Mutational analysis of a nanobody designed against a four helix bundle protein

The target was a four helix bundle protein with the sequence: MAARHNFRKLTIWKEGIELAKETYSTTKIFPTSETYSLTSQMQMCAVSIPSNIAEGTAKRTGKHFLQYLDNSLGSAFEWETQLIIAFEIGYVSKETFKHLERKVQSIQGMITRFIENIEKNIS

The starting nanobody, numbered sequentially like the target, was: QVQLQESGGGLVQPGGSLRLSCAASGSTFRINVVGWYRQAPGKQREPVAISDPRGRTFYAEPVKGRFTISRDNAQNKVYLQMNSLKPEDTAVYYCWLFDRREAESSWGQGTQVTVSS

Folding the sequences together gives this model.
């Protein structure tokens, strides 16, 4: 590659970090019975989104980078499922749900477009 | 409006197995989150197994390793294979679909699962 991505400048990484921060804030009010269940699962899943992006930028090939971007995208869908569960069982208000749902869907779309652009450059 | 119809419930002995099925009309599973919730007498409805559009799954801790969710997007069906059933699994099981665009849940009428000797 002519230049390696600086992951700290990638919008998908920045938005992933913000989602992780909001996840920690949001899950603070979950019942303590969830500490080792939904709370921990959502926090770990949220952190994995930007972590996989960052790790991917260190890979030597576009193909390996794509694998990590795919993992990040998968984590964004898994996190959305966890948010939907949290909303359905009453842990998250409708206003917070709509806000976070919009954010995670935006992240999913941005990662998808980023993957597509990389795929065009390595074919 | 999405209509969900469960089947496959019944009475079974501890250690036994059941397979629940849910058919959807008026919507597609492919782009939506689908799964199963249950409600035991005197308890709140709780998630059991959920499948997202990318095939990732969530299982409640008490059922991990015993229950398996699967979906058939071509036929708009979702299944719950329940193995090694325990009396604690006795509940009404509800098929559930979450419309990701509208942020709305749809529920089936429920199917009773009773685990008793």
């Amino acid at each position: 590659m002519a230049a390696r991505h600086n992951f700290r400048k990638l919008t998908i990484w920045k938005e992933g970090i913000e989602l992780a921060k909001e996840t920690y804030s949001t899950t603070k009010i979950f019942p303590t019975s969830e500490t080792y269940s939904l709370t921990s699962q959502m926090q770990m899943c949220a952190v994995s989104i930007p972590s996989n992006i960052a790790e991917g930028t260190a890979k030597r090939t576009g193909k390996h980078f794509l694998q990590y971007l795919d993992n990040s995208l998968g984590s964004a869908f898994e996190w959305e499922t966890q948010l939907i569960i949290a909303f359905e069982i009453g842990y998250v208000s409708k206003e917070t749900f709509k806000h976070l749902e919009r954010k995670v869907q935006s992240i999913q779309g941005m990662i998808t477009r980023f993957i597509e652009n990389i795929e065009k450059n390595i074919s | 409006q999405v209509q969900l119809q469960e089947s496959g419930g019944g009475l079974v002995q501890p250690g036994g197995s059941l397979r629940l099925s849910c058919a959807a009309s008026g919507s597609t599973f492919r782009i939506n989150v689908v799964g199963w919730y249950r409600q035991a007498p005197g308890k709140q409805r709780e998630p059991v197994a959920i499948s997202d559009p990318r095939g990732r799954t969530f299982y409640a801790e008490p059922v991990k390793g015993r229950f398996t969710i699967s979906r058939d997007n071509a036929q708009n069906k979702v299944y719950l294979q329940m193995n090694s059933l325990k009396p604690e699994d006795t509940a009404v099981y509800y098929c559930w679909l979450f419309d990701r665009r509208e942020a709305e849940s749809s529920w089936g009428q429920g199917t009773q699962v009773t685990v008793s000797s």

All structures and binding outcomes below were computed, not measured.

1. Phe98→Pro replaced a CDR3 residue of the starting design, the first template, that lay against target Ile84, Phe87 and Phe97. Relative to the template, the mutation made the predicted interaction much weaker. The mutant could not be placed reliably on the target. Proline probably left this hydrophobic patch uncovered and may also have distorted the backbone.

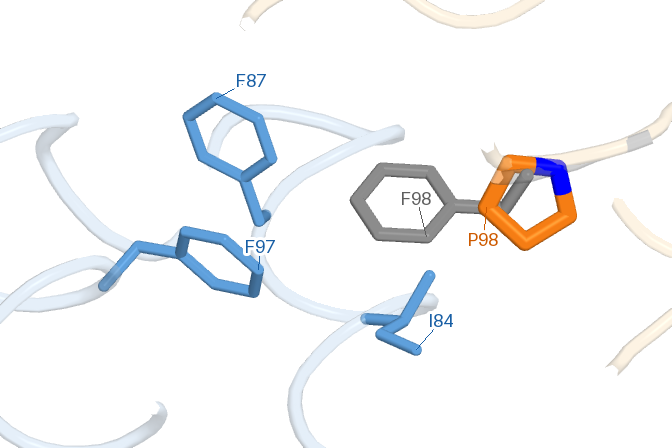
Phe98→Pro overlaid on the template pose, with the old side chain gray, the new one orange and target Ile84, Phe87 and Phe97 blue. These views use one predicted model apiece and draw its polar contacts as dashes; the text follows the consensus of the predictions, so the two can differ.

2. Ser105→Arg changed a CDR3 residue that hydrogen-bonded to target Glu88. With it, the modelled binder held the target far less firmly. Its position was uncertain. Although arginine complements glutamate in charge, it was probably too long for a site that accommodated serine.

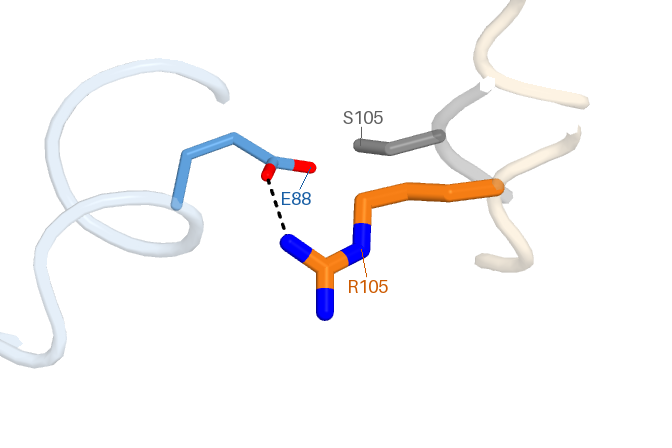
Ser105→Arg beside target Glu88.

3. Phe98→Arg put a cation in place of the CDR3 ring touching target Ile84, Phe87 and Phe97. This was predicted to be highly detrimental to binding. No dependable binding geometry emerged, plausibly because burying a charge among nonpolar side chains is costly.

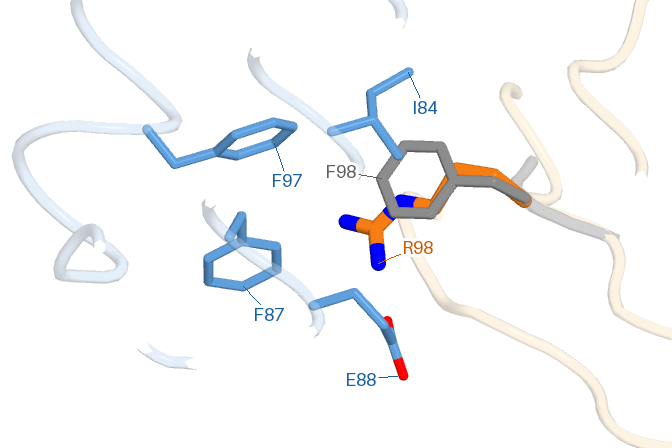
Phe98→Arg overlaid on the template pose, with target Ile84, Phe87, Glu88 and Phe97.

4. Phe58→Asp altered a CDR2 residue resting on target Ile85. The computed interaction was neither appreciably stronger nor weaker, and the template was kept. Asp58 only grazed target Gln41, and binder Trp107 lost contact with target Glu88. However, binder Arg54 gained a salt bridge to target Asp70 and contact with Gly74, while binder Arg100 gained a backbone hydrogen bond with target Gln105. These changes may have offset one another.

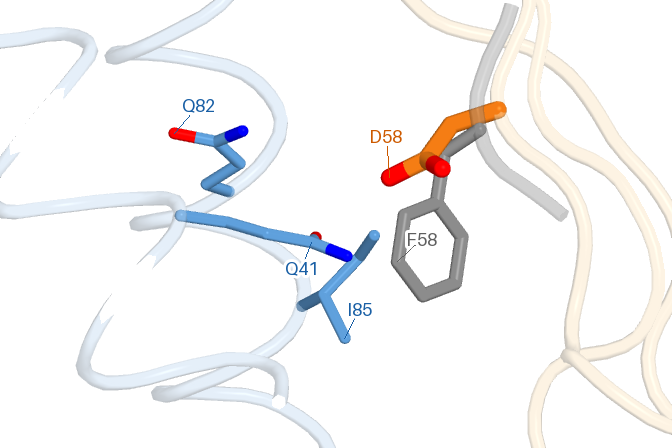
Phe58→Asp with target Gln41, Gln82 and Ile85.

5. Ile50→Glu introduced an acid at another CDR2 position touching target Ile85. The mutant was predicted to hold the target less firmly. Its contacts could not be assigned, but a carboxylate would be a poor partner for the target's isoleucine.

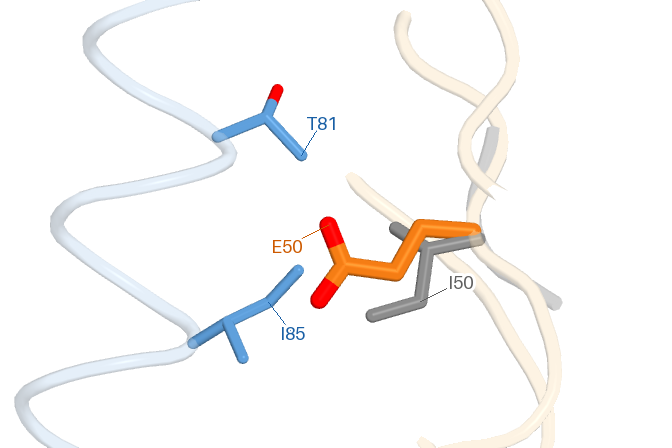
Ile50→Glu overlaid on the template pose, with target Thr81 and Ile85.

6. Ile50→Phe enlarged the same hydrophobic neighbor of target Ile85. The mutation was computed to be detrimental relative to the template. No trustworthy pose was obtained. Hydrophobicity alone therefore seemed insufficient here, and the size or shape of isoleucine probably mattered too.

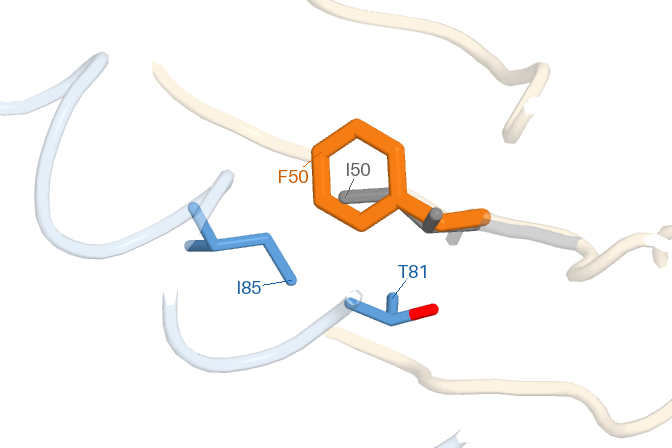
Ile50→Phe with target Thr81 and Ile85.

7. Phe98→Arg and Ala103→Met were combined in CDR3, where both original residues touched target Phe97 and binder Phe98 also met target Ile84 and Phe87. The pair made the predicted interaction much weaker. The binding mode was unresolved. Arg98 alone had been very damaging, so the methionine offered no evident rescue, and its own effect remained unknown.

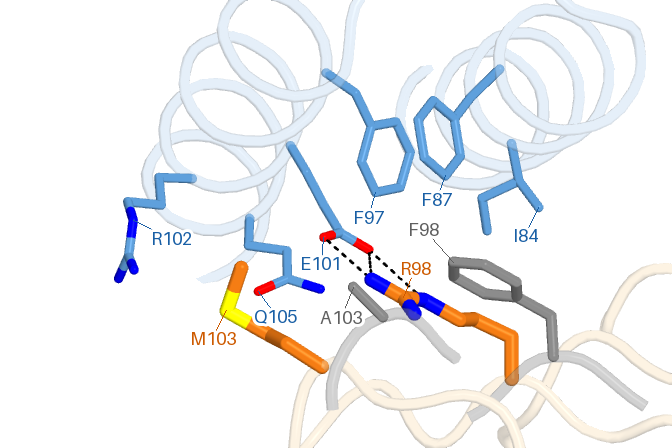
Phe98→Arg and Ala103→Met with target Ile84, Phe87, Phe97, Glu101, Arg102 and Gln105.

8. Phe58→Leu exchanged the CDR2 ring on target Ile85 for an aliphatic group. The modelled binder held the target about as firmly, and the template was unchanged. Leucine preserved the contact with Ile85, suggesting that an aromatic ring was unnecessary here.

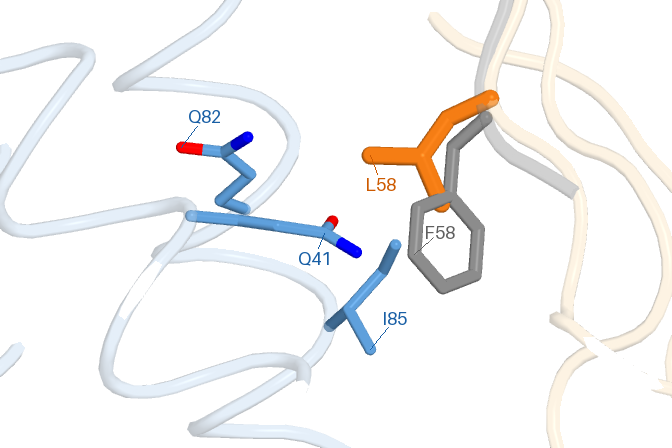
Phe58→Leu with target Gln41, Gln82 and Ile85.

9. Arg54→Gly and Arg100→Gly were made together. Arg54 in CDR2 had lain against target Leu73 and Phe77, while Arg100 in CDR3 had formed a salt bridge to target Glu80 and a hydrogen bond to Gln108. The combination was predicted to be detrimental to binding. The mutant's placement was unreliable. Lost contacts and greater loop flexibility were both plausible causes, and the two mutations could not be judged separately.

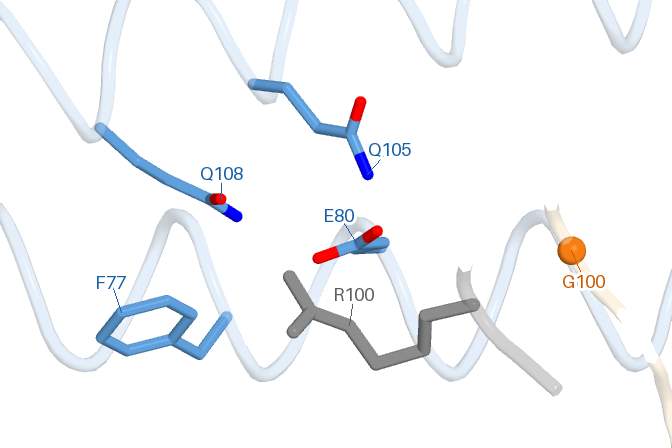
Arg100→Gly with target Phe77, Glu80, Gln105 and Gln108.

10. Asp52→Asn neutralized a CDR2 residue in marginal contact with target Phe77, Glu78 and Thr81. It made the predicted interaction much stronger, and the mutant became the template. Asn52 sat against target Thr81 and hydrogen-bonded to it. Binder Arg54 gained a salt bridge to target Asp70, and binder Arg100 a backbone hydrogen bond with target Gln105. The amide probably relieved repulsion from target Glu78 while supplying a hydrogen-bond donor of nearly unchanged size.

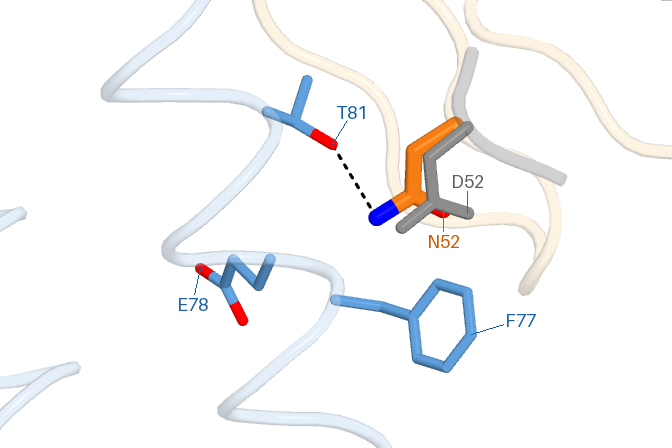
Asp52→Asn with target Phe77, Glu78 and Thr81.

11. Arg54→Ala and Phe58→Trp both fell in CDR2. Arg54 had engaged target Asp70 through a salt bridge and a hydrogen bond to its backbone, besides touching Leu73 and Phe77. Phe58 had contacted target Glu78, Thr81, Gln82 and Ile85. With both mutations, the binder was predicted to hold the target less firmly. Ala54 reached only target Phe77, and Trp58 only Thr81 and Ile85. Binder Arg56 switched its salt bridge from target Glu78 to Asp70, and framework Tyr37 lost target Glu88. Either mutation could have contributed.

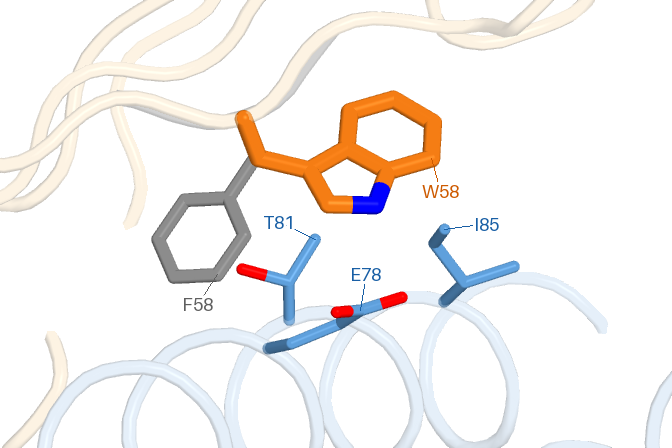
Phe58→Trp with target Glu78, Thr81 and Ile85, the template binder overlaid on the mutant pose.

12. Arg54→Ser, on its own, shortened the CDR2 side chain spanning target Asp70, Leu73 and Phe77. It was computed to be highly detrimental. Serine retained only the Phe77 contact, although binder Ile50 and Asn52 newly touched target Thr81 and Phe77, respectively. Arginine's value probably lay in reaching across a nonpolar surface to deliver a positive charge to the aspartate.

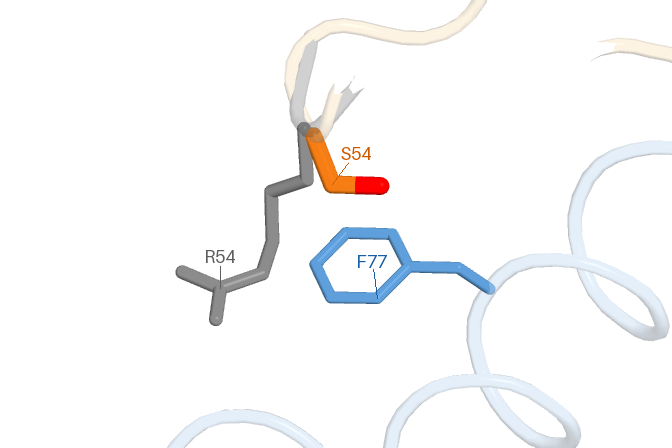
Arg54→Ser with target Phe77, the template binder overlaid on the mutant pose.

13. Trp96→Arg and Phe98→Met replaced CDR3 aromatics that both covered target Ile84, the phenylalanine also meeting target Phe97. Together they made the modelled interaction much weaker. No reliable complex was obtained. Loss of aromatic cover over the hydrophobic patch was a likely cause, though neither mutation was tested alone.

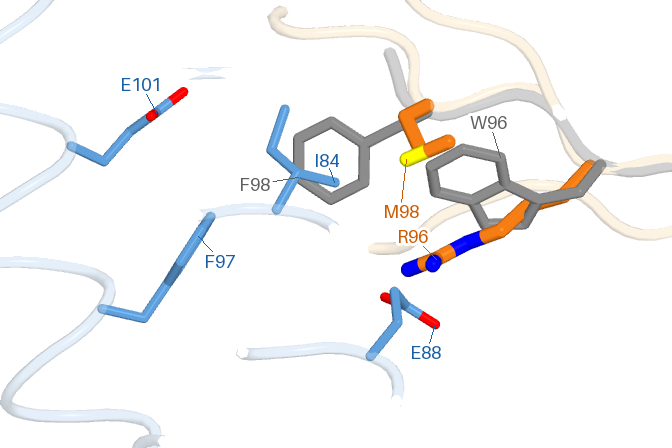
Trp96→Arg and Phe98→Met overlaid on the template pose, with target Ile84, Glu88, Phe97 and Glu101.

14. Ile31→Asn changed a CDR1 residue without persistent target contact, and Ala103→Glu a CDR3 residue that just brushed target Phe97. With both, the binder was predicted to hold the target far more firmly, and this mutant became the template. Asn31 also lacked a consistent partner, whereas Glu103 lay against target Phe97 and Glu101, despite the latter's like charge. Added packing may have helped, but the contacts did not readily explain so large a gain or show which mutation produced it.

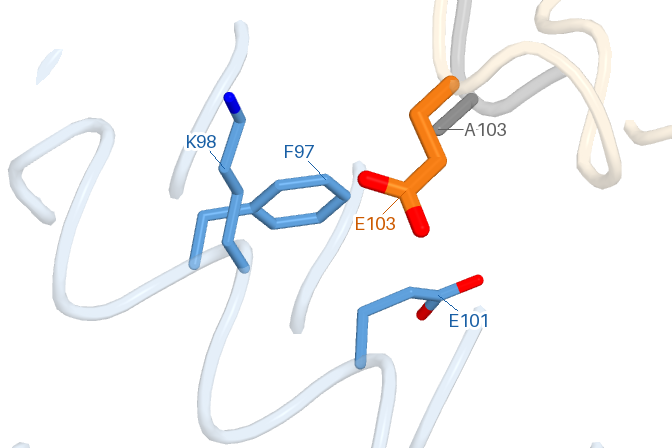
Ala103→Glu with target Phe97, Lys98 and Glu101.

15. Pro53→Trp and Arg54→Lys altered adjacent CDR2 residues. Pro53 had no regular target contact, while Arg54 bonded to target Asp70 and lay along Leu73, Gly74 and Phe77. The pair was predicted to be detrimental relative to the template. Trp53 reached target Phe77 and Glu80, but Lys54 kept only Phe77, and binder Phe58 exchanged target Glu78, Thr81 and Gln82 for Leu38. Lysine may have been an inadequate substitute for arginine, or tryptophan may have displaced the loop.

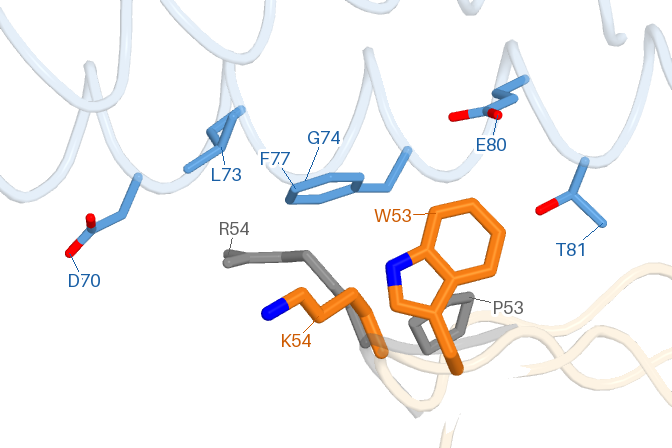
Pro53→Trp and Arg54→Lys with target Asp70, Leu73, Gly74, Phe77, Glu80 and Thr81.

16. Ile50→Leu moved the branch point of the CDR2 side chain on target Ile85. This made the computed interaction weaker. Leucine still touched Ile85, but binder Asn52 lost its packing against target Thr81, and binder Phe58 shifted from target Glu78 and Thr81 to Ile85. Together with the glutamate and phenylalanine mutants, this suggested that the site favored isoleucine's particular shape.

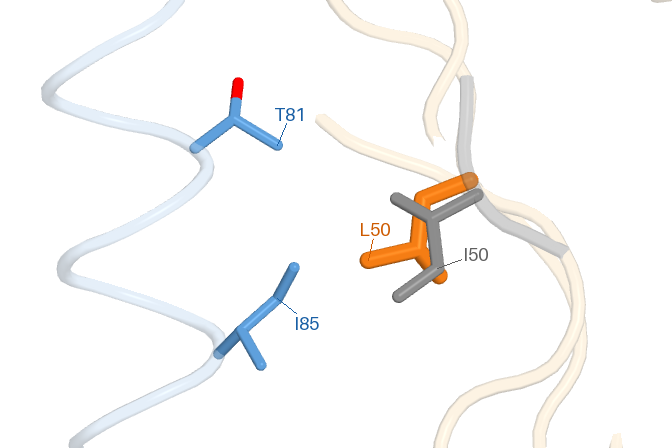
Ile50→Leu with target Thr81 and Ile85.

17. Arg54→Gln replaced the CDR2 partner of target Asp70, Leu73, Gly74 and Phe77, and Ser105→Leu the CDR3 hydrogen-bond partner of target Glu88. The modelled binder held the target far less firmly. Its orientation was uncertain. Glutamine cannot form a salt bridge and leucine has no hydroxyl, so polar anchors were probably lost at both ends of the site.

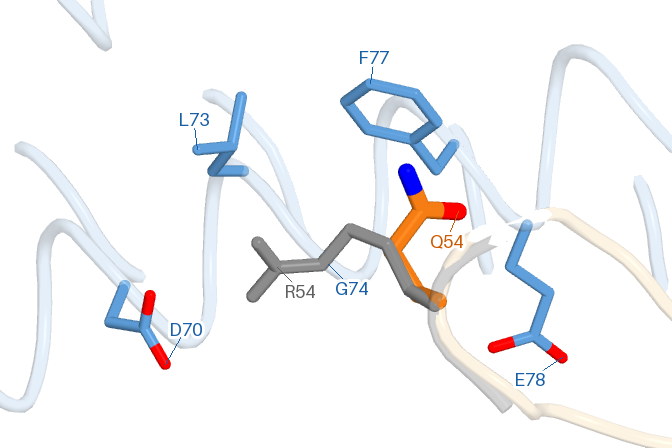
Arg54→Gln overlaid on the template pose, with target Asp70, Leu73, Gly74, Phe77 and Glu78.

18. Val33→Leu enlarged a CDR1 residue lightly touching target Thr81 and Ile84, while Phe98→Pro removed the CDR3 ring on target Ile84 and Phe97. The combination was predicted to be highly detrimental. New contacts could not be established. Pro98 had been very damaging in an earlier template and probably sufficed to explain the result, leaving the effect of Leu33 unknown.

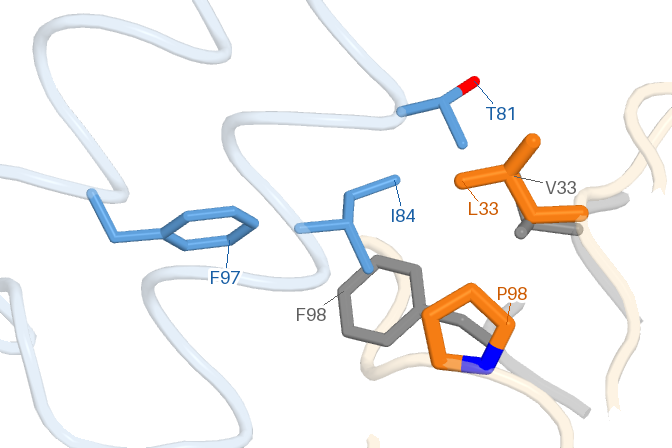
Val33→Leu and Phe98→Pro overlaid on the template pose, with target Thr81, Ile84 and Phe97.

19. Arg56→Tyr replaced a CDR2 residue that formed a salt bridge with target Glu78. The mutation made the predicted interaction stronger and was carried forward. Tyr56 rested on target Glu78 and Thr81 and hydrogen-bonded to Gln82. Binder Phe58 left those residues for target Ile85, and binder Glu103 gained a salt bridge to target Lys98. Ring packing and the new polar bonds apparently outweighed the lost ion pair.

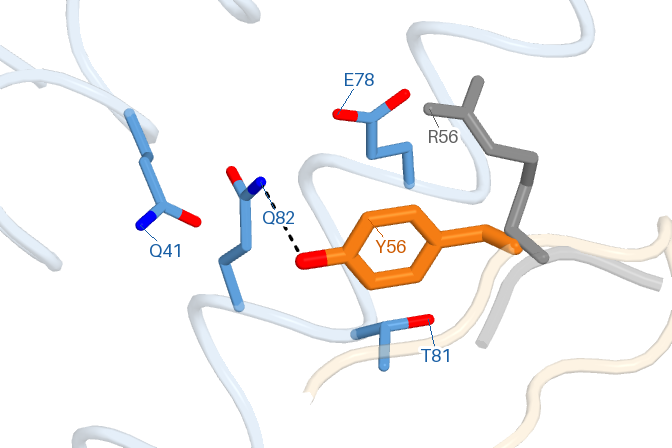
Arg56→Tyr with target Gln41, Glu78, Thr81 and Gln82.

The best design overall carried Ile31→Asn, Asp52→Asn, Arg56→Tyr and Ala103→Glu. It had a confidently modelled interface and was predicted to bind far better than the starting nanobody.

Its sequence was: QVQLQESGGGLVQPGGSLRLSCAASGSTFRNNVVGWYRQAPGKQREPVAISNPRGYTFYAEPVKGRFTISRDNAQNKVYLQMNSLKPEDTAVYYCWLFDRREEESSWGQGTQVTVSS

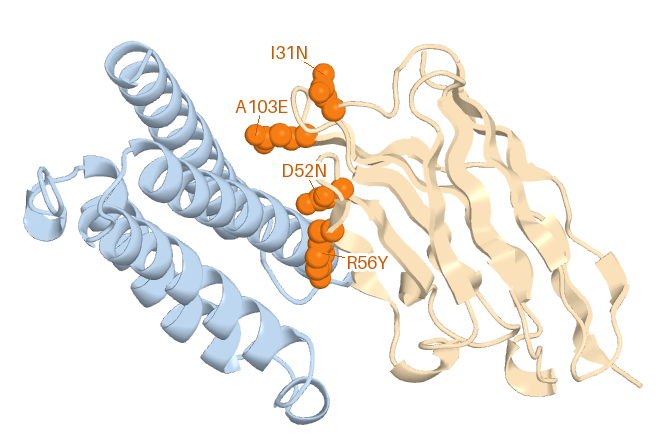
The final complex, with the target pale blue, the binder pale orange and side chains that differ from the start as orange spheres.

The predictions favored a binder that covered the hydrophobic part of the target's helical face. Aromatic Trp96 and Phe98 in CDR3 together covered target Ile84 and Phe97, and Ile50 in CDR2 suited target Ile85 better than any replacement tried. Binder position 58 was more tolerant, accepting leucine or aspartate in the starting design. Framework Tyr37 and Trp107 lay against target Glu88, and framework Pro47 against target Ile89.

Around this patch, the predictions favored closely fitted polar groups. The binder's long, cationic Arg54 and Arg100 reached target Asp70 and Glu80, respectively, while both lay against target Phe77, and its small Ser105 hydrogen-bonded to target Glu88. Near target Glu78, Thr81 and Gln82, neutral hydrogen-bonding residues were preferred, namely Asn52 and Tyr56. Binder Glu103 ultimately paired with target Lys98, although its benefit was seen only together with Asn31. The predictions argued against proline or arginine at binder position 98, an acid at 50 or 52, a short side chain at 54 and a bulky one at 105.